Interviewer: The target is a DUF3240 domain-containing protein from Oxalobacteraceae: MSNDKKYDAMLTLAIPVSLEEDVLDFLLLRPAWAGGFSVVDAQGMGRGASLQSTMEKVQGRSRRKLVLIAGVQADLRGLLDELAGEIRNPDVAYWMAPLLDFGRLA

The starting design is a 73-residue minibinder: SNLTAPQVFHVLKNDPNATKEEYRRFIAETKRKLVEAKADAAARGESDRGFFWTPASTHRHLIKRGKKMLAAL

Computed backbone of the complex, before any changes:
């Protein structure tokens, strides 16, 4: 039987590239809640204020980062609550999903 | 020190009077911690790189951040 926290959820943050450093700094201060995370380059498709360059307007894409954070659901909710208090930005989207399993193959 | 590398960087980043020397010291100490993190991973038979961030990933990130702040002063 596991003797520590069992990661049962994943929090994904979709953030504009300009916020990457601030969000990473925030996570690194809270390792107990953000026990494992990765950052993935992404592009969003759509209309709106997030399209800045002529190329973005022609292509309809905006540059994002996805921050994938595995953890215990209660810890991730606490993390999200603190993040919302520190970074009030409507261009930040999030979703939380259950993890059926988590581990390392080796 | 009593503060972790992320905590030290947080203090420096939010200090309007932070100096180039303070950032140089932070970078040097964080490089020493990176060496320790790599040695700790090796002692456990673990990679110091991967998809999920490791202690080494944290210190690599903070070295890069410290250098960026130093260059901006």
């Amino acid at each position: 039987m596991s003797n520590d926290k069992k990661y049962d959820a994943m929090l994904t943050l979709a953030i504009p590239v300009s916020l990457e450093e601030d969000v990473l700094d925030f996570l690194l201060l809270r390792p107990a809640w953000a026990g494992g995370f990765s950052v993935v380059d992404a592009q969003g498709m759509g209309r709106g204020a997030s399209l800045q360059s002529t190329m973005e307007k022609v292509q309809g894409r905006s540059r994002r980062k996805l921050v994938l954070i595995a953890g215990v659901q209660a810890d991730l909710r606490g993390l999200l609550d603190e993040l919302a208090g520190e970074i009030r930005n409507p261009d930040v989207a999030y979703w939380m999903a259950p993890l059926l399993d988590f581990g390392r193959l080796a | 020190s009593n503060l972790t590398a992320p905590q030290v960087f947080h203090v420096l980043k939010n200090d309007p009077n932070a100096t180039k020397e303070e950032y140089r010291r932070f970078i040097a100490e964080t490089k020493r911690k990176l060496v320790e993190a790599k040695a700790d991973a090796a002692a456990r038979g673990e990679s110091d790189r991967g998809f999920f961030w490791t202690p080494a990933s944290t210190h690599r990130h903070l070295i890069k951040r410290g250098k960026k702040m130093l260059a901006a002063l």

Where do they meet?

Designer: The binder's first and third helices face a helical stretch of the target carrying acidic E21, D22 and D25 and hydrophobic L24, L28 and L29. A binder loop makes backbone hydrogen bonds with target strand residues F37 and S38. All structures and outcomes here are computed predictions, presumably reasonable, but not measurements.

Interviewer: Binder E22, in helix 2, has no steady target contact. Does E22D help or hurt?

Designer: Neither, by prediction. The shorter acid also stays off the target, and we keep the starting design.

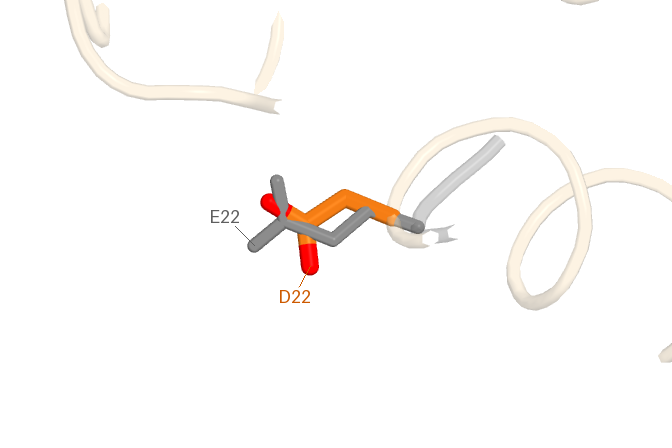
E22D is shown with the old side chain gray and the new one orange; target residues, blue in close-ups, are too distant to appear. Throughout, dashed lines are the polar contacts of just the one model drawn; the discussion ignores those that don't recur across predictions.

Interviewer: Binder Q7, in helix 1, grazes target L29. What does Q7V do to binding?

Designer: Nothing notable; predicted binding holds steady. Valine only brushes the same leucine, and Q7 stays.

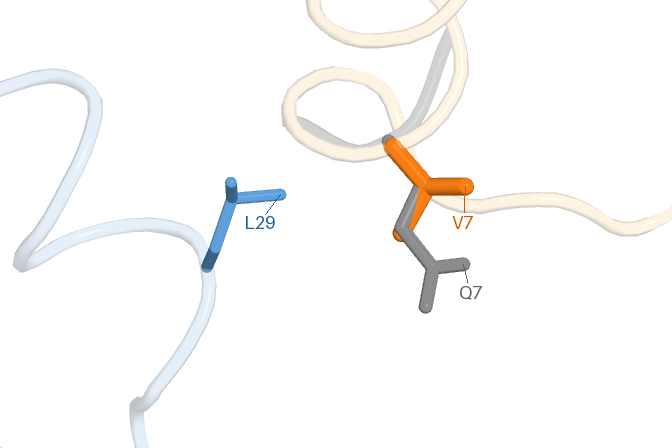
Q7V is shown beside target L29.

Interviewer: Binder S57, in helix 3, makes no lasting target contact. Does S57D weaken binding?

Designer: No, it strengthens predicted binding, and D57 enters the working design. Aspartate makes no lasting contact either, so the contacts don't explain the gain.

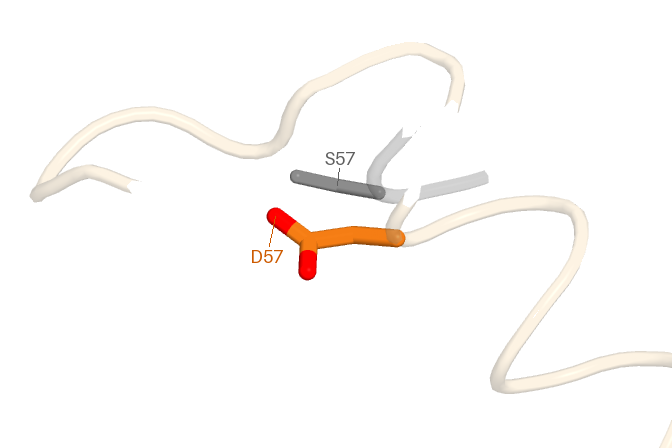
S57D is shown with no target residue nearby.

Interviewer: Binder T30, in helix 2, also sits off the target. Does T30S help or hurt?

Designer: It is predicted to help, so S30 joins D57. Serine stays off the target, and binder T58 loses its packing against target L28, which leaves the improvement unexplained.

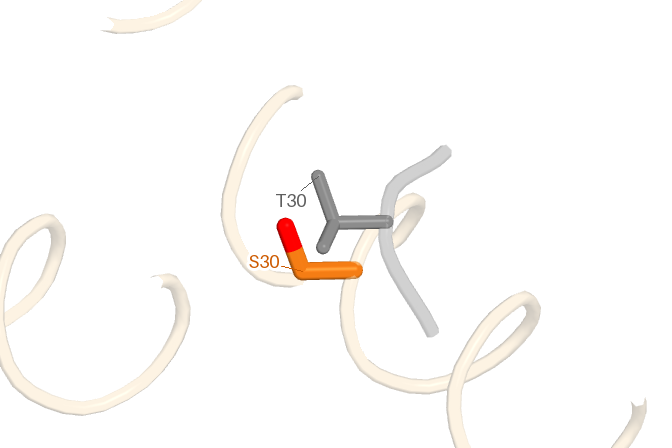
T30S is shown without target neighbors.

Interviewer: Binder R65, in helix 3, lies against target E21 and forms salt bridges with E21, D22 and D25. What does R65K do to binding?

Designer: It greatly weakens predicted binding. Lysine still bridges to E21 and D25, but loses D22 and the packing against E21. Arginine's longer reach and broad charged tip probably suit this acidic cluster better.

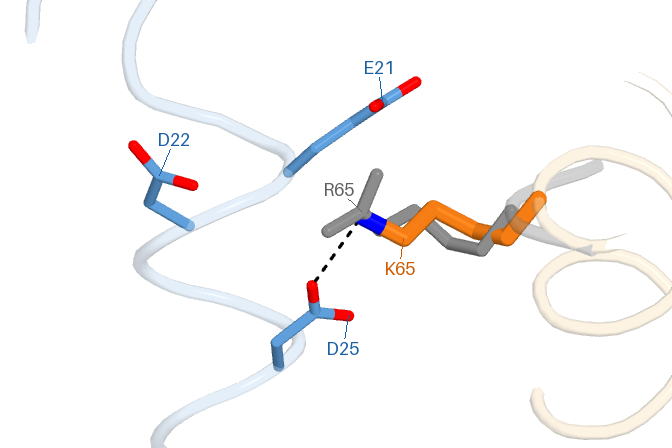
R65K is shown with target E21, D22 and D25.

Interviewer: Binder H61, in helix 3, rests on target L24 and L28 and hydrogen-bonds to D25. Does H61K weaken binding?

Designer: Yes, sharply, in the prediction. Lysine keeps both leucine contacts and forms salt bridges with target E21 and D25. Binder Q7 settles against target L29, while binder K68 loses its bridge to E21. A flexible, charged chain may be a poor substitute for a ring beside these leucines.

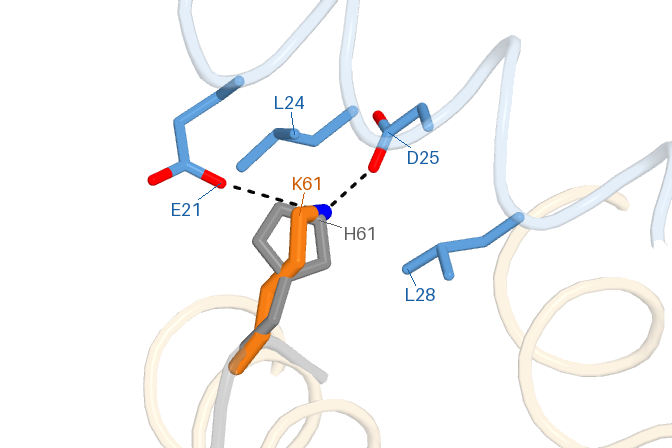
H61K is shown with target E21, L24, D25 and L28.

Interviewer: Binder A5, in helix 1, has no stable target contact. Does A5P help or hurt?

Designer: Neither, as modelled. Proline stays clear of the target too, though binder Q7 gains packing against target L29. We keep alanine.

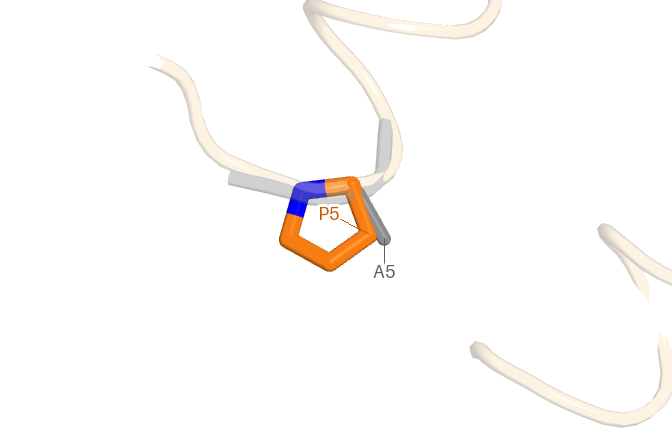
A5P is shown with no target residue in range.

Interviewer: Binder K13, in helix 1, forms a salt bridge with target D25. What does K13R do to binding?

Designer: Binding is expected to hold steady. Arginine reaches target D22 as well as D25, but the extra bridge apparently adds little, so K13 remains.

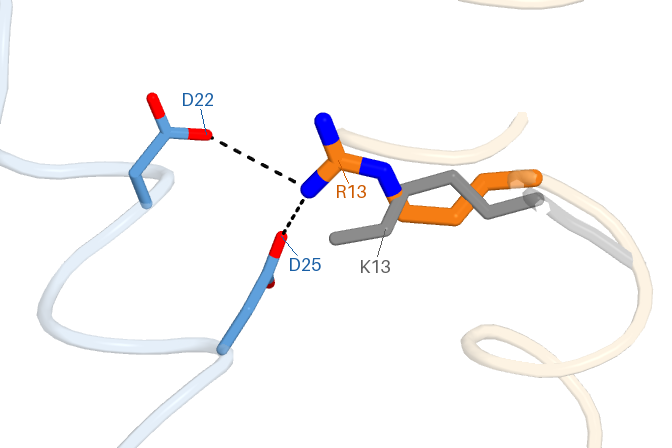
K13R is shown with target D22 and D25.

Interviewer: Back to binder H61, which touches target L24, L28 and D25. Does H61D weaken binding?

Designer: Yes, predicted binding falls steeply. Aspartate only skims L28, although binder Q7 and F52 gain contacts with target L29 and A70, respectively. It is probably too short to cover the leucines, and its charge may repel the nearby acids.

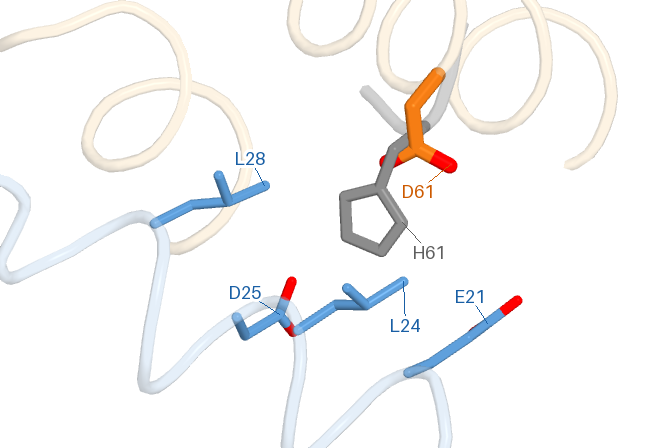
H61D is shown with target E21, L24, D25 and L28.

Interviewer: Binder F52, in the loop, sits against target F37 and F102. Does F52L help or hurt?

Designer: Neither, according to the prediction. Leucine keeps F37 and loses F102, so a smaller hydrophobic side chain seems adequate to match phenylalanine. The change isn't carried forward.

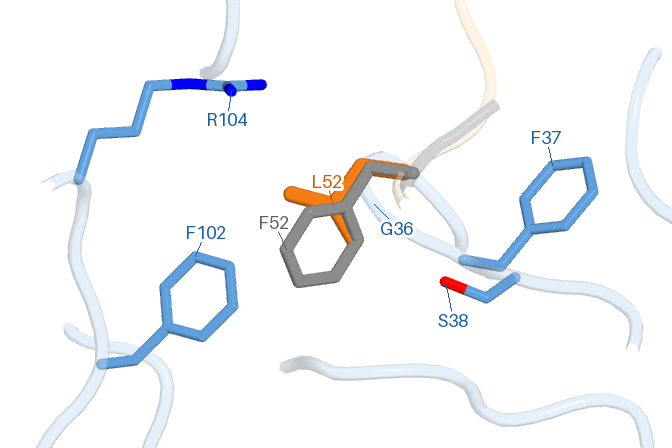
F52L is shown with target G36, F37, S38, F102 and R104.

Interviewer: Binder R65 still pairs with target E21, D22 and D25. What does R65P do to binding?

Designer: It severely weakens computed binding. Proline touches E21 but makes no salt bridges. It also lacks a backbone amide hydrogen, so it may disturb helix 3.

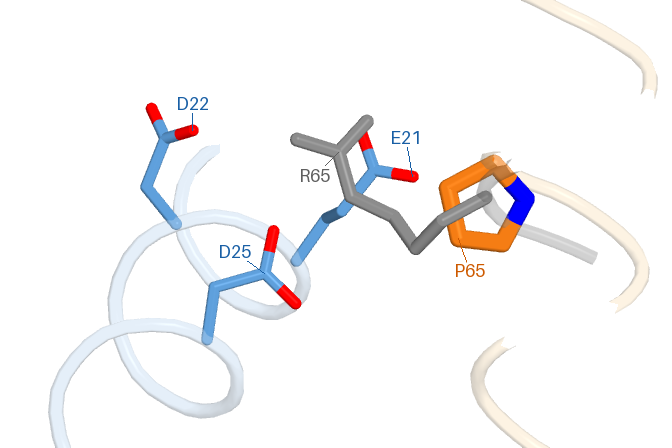
R65P is shown with target E21, D22 and D25.

Interviewer: Binder F9, in helix 1, only just reaches target D25. Does F9D weaken binding?

Designer: Yes, the prediction is far worse. The binder can no longer be placed reliably, so there are no new contacts to interpret. Phenylalanine may support the binder's own fold, or an acid may be unwelcome near D25.

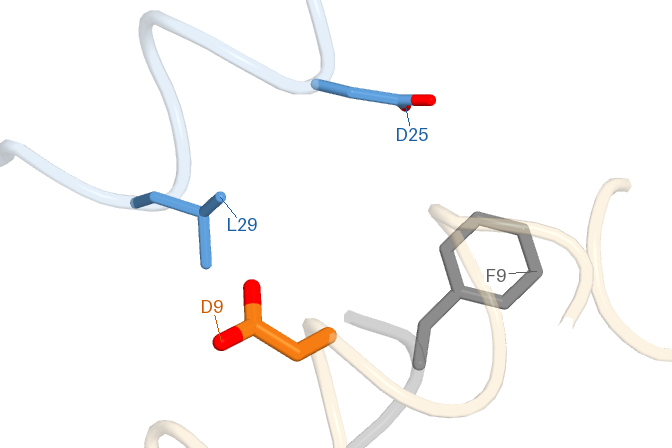
F9D is shown with target D25 and L29.

Interviewer: Binder K68, in helix 3, has a salt bridge to target E21. Does K68Y help or hurt?

Designer: Neither, as computed, and K68 stays. Tyrosine makes no steady contact, and binder R65 loses its bridge to E21 as well. However, E21 gains a hydrogen bond from binder H61 and a salt bridge from binder K64, which may compensate.

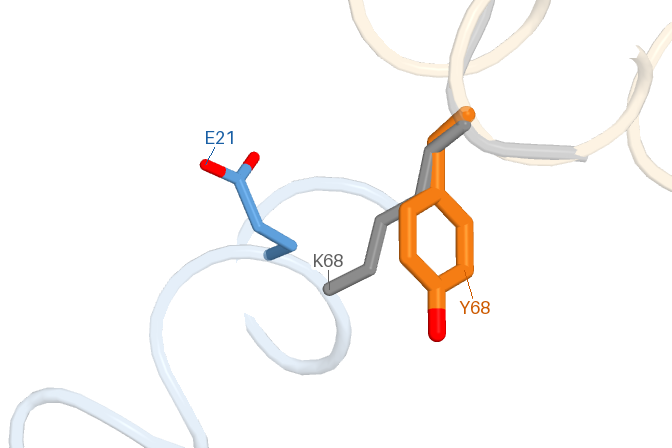
K68Y is shown beside target E21.

Interviewer: Binder V11, in helix 1, doesn't engage the target. What does V11L do to binding?

Designer: Nothing notable is predicted. Leucine doesn't engage it either, though binder Q7 closes up to target L29. We keep valine.

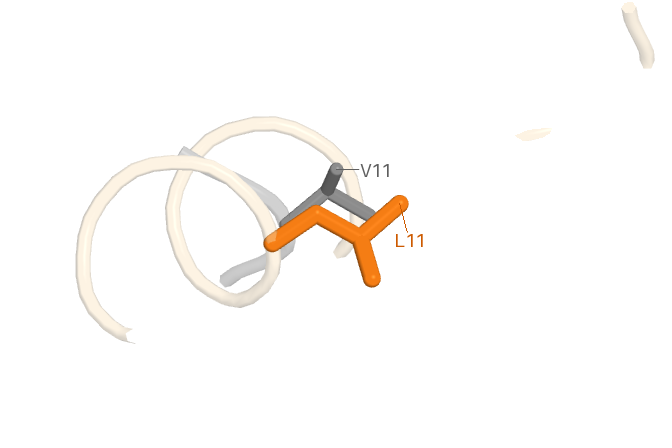
V11L is shown without nearby target residues.

Interviewer: Binder F52 again, against target F37 and F102. Does F52W weaken binding?

Designer: No, it is predicted to strengthen it, and W52 joins the working design. Tryptophan keeps both contacts and adds target G36 and S38. Binder Q7 and T58 also come to rest on target L29 and L28, respectively. The larger ring system probably covers the strand surface more fully.

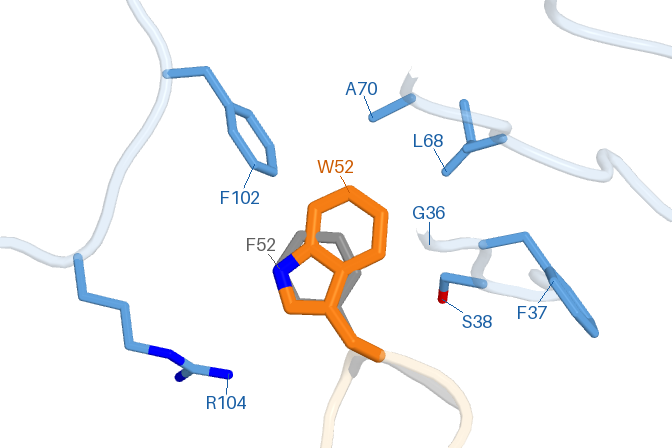
F52W is shown with target residues including G36, F37, S38 and F102.

Interviewer: Binder P6, in helix 1, lies against target L28. Does P6F help or hurt?

Designer: It hurts badly in the prediction. Phenylalanine touches target D25, L28 and L29, but binder Q7 and T58 lose their leucine contacts, and binder K13 loses its bridge to D25. The bulky ring may wedge the surrounding interface apart.

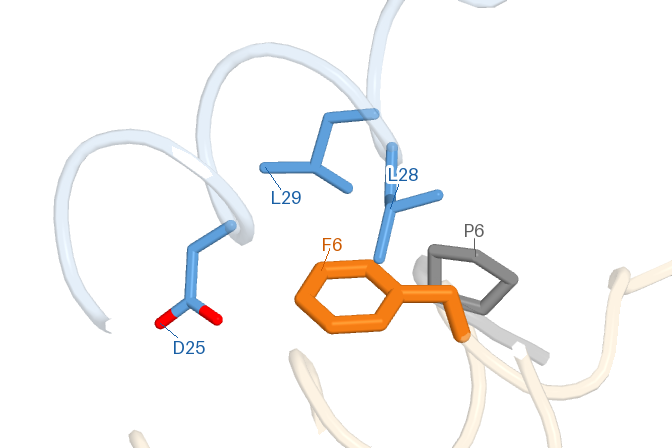
P6F is shown with target D25, L28 and L29.

Interviewer: Binder W52 now covers target G36, F37, S38 and F102. What does W52Y do to binding?

Designer: It weakens modelled binding, so W52 stays. Tyrosine retains only F102, although binder R65 gains a bridge to target D22. A single ring with a polar hydroxyl seems less suited to this surface than tryptophan.

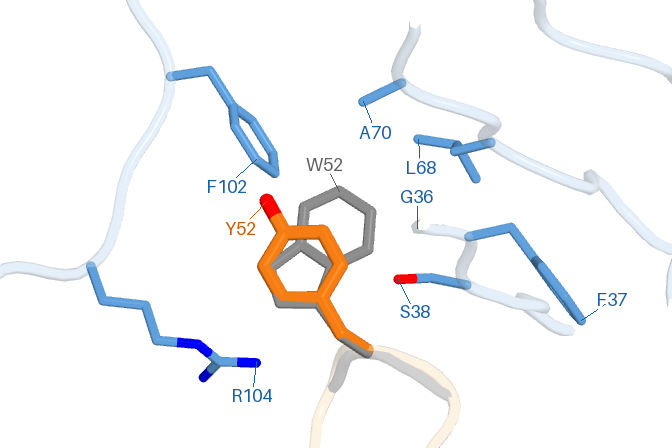
W52Y is shown with target residues including G36, F37, S38 and F102.

Interviewer: Binder H61 still rests on target L24 and L28 and hydrogen-bonds to D25. Does H61Y weaken binding?

Designer: No, predicted binding looks unaffected. Tyrosine preserves those contacts and adds a hydrogen bond to the backbone of target E21. Alongside lysine and aspartate, this suggests a preference for an uncharged ring that can hydrogen-bond. Histidine stays.

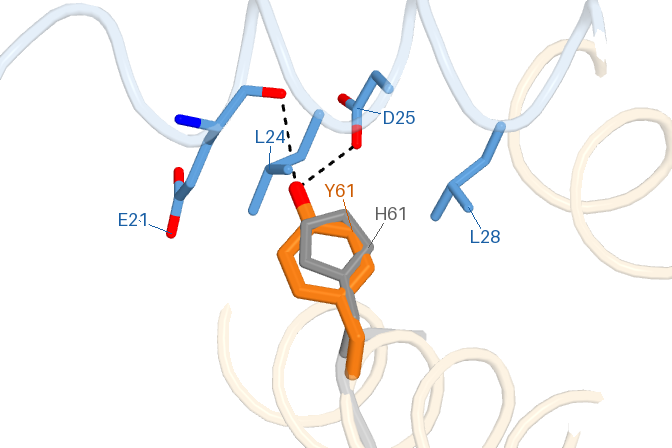
H61Y is shown with target E21, L24, D25 and L28.

Interviewer: Binder T58, in helix 3, leans on target L28. Does T58D help or hurt?

Designer: Neither, by prediction. Aspartate keeps that contact, so threonine's particular shape seems unimportant. The working design keeps T58.

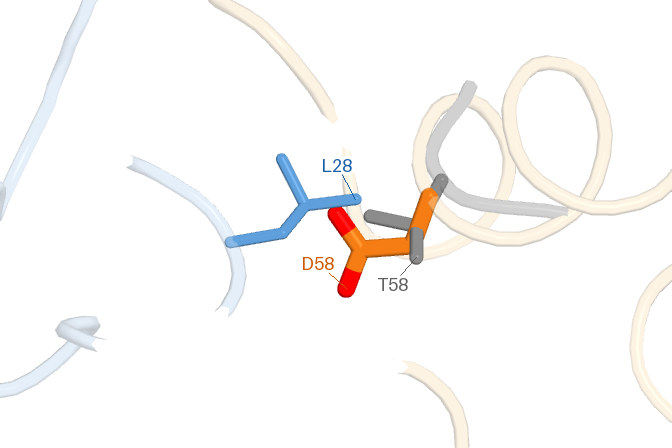
T58D is shown beside target L28.

Interviewer: Which design comes out best overall?

Designer: The one carrying T30S+F52W+S57D. It is predicted to bind far better than the starting design, with a confidently modelled interface. Its sequence is: SNLTAPQVFHVLKNDPNATKEEYRRFIAESKRKLVEAKADAAARGESDRGFWWTPADTHRHLIKRGKKMLAAL

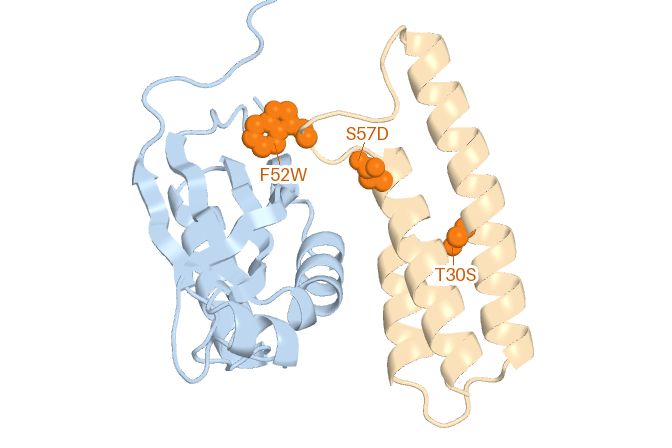
The final complex is shown with the target pale blue, the binder pale orange and the side chains of T30S+F52W+S57D as orange spheres.

Interviewer: What does this target want from a binder?

Designer: The predictions favor an aromatic loop along the target's strand. Binder F51 and W53, neither varied here, make backbone hydrogen bonds with target S38 and F37. F51 also covers target V40 and L68, and W53 covers target L24 and L28. Between them, at binder position 52, tryptophan is the best residue tried.

Against the target's helical face, they favor histidine or tyrosine at binder position 61, over the leucines, and arginine at 65, beside the acids. Binder S30 and D57 are favored too, without steady target contacts. Binder positions 13, 58 and 68 tolerate the changes tried.

They argue against lysine or aspartate at binder position 61, lysine or proline at 65, a bulky ring at 6, and an acid replacing F9. Extra contacts alone don't ensure better predicted binding: a side chain apparently has to suit its patch of the target and leave room for its neighbors.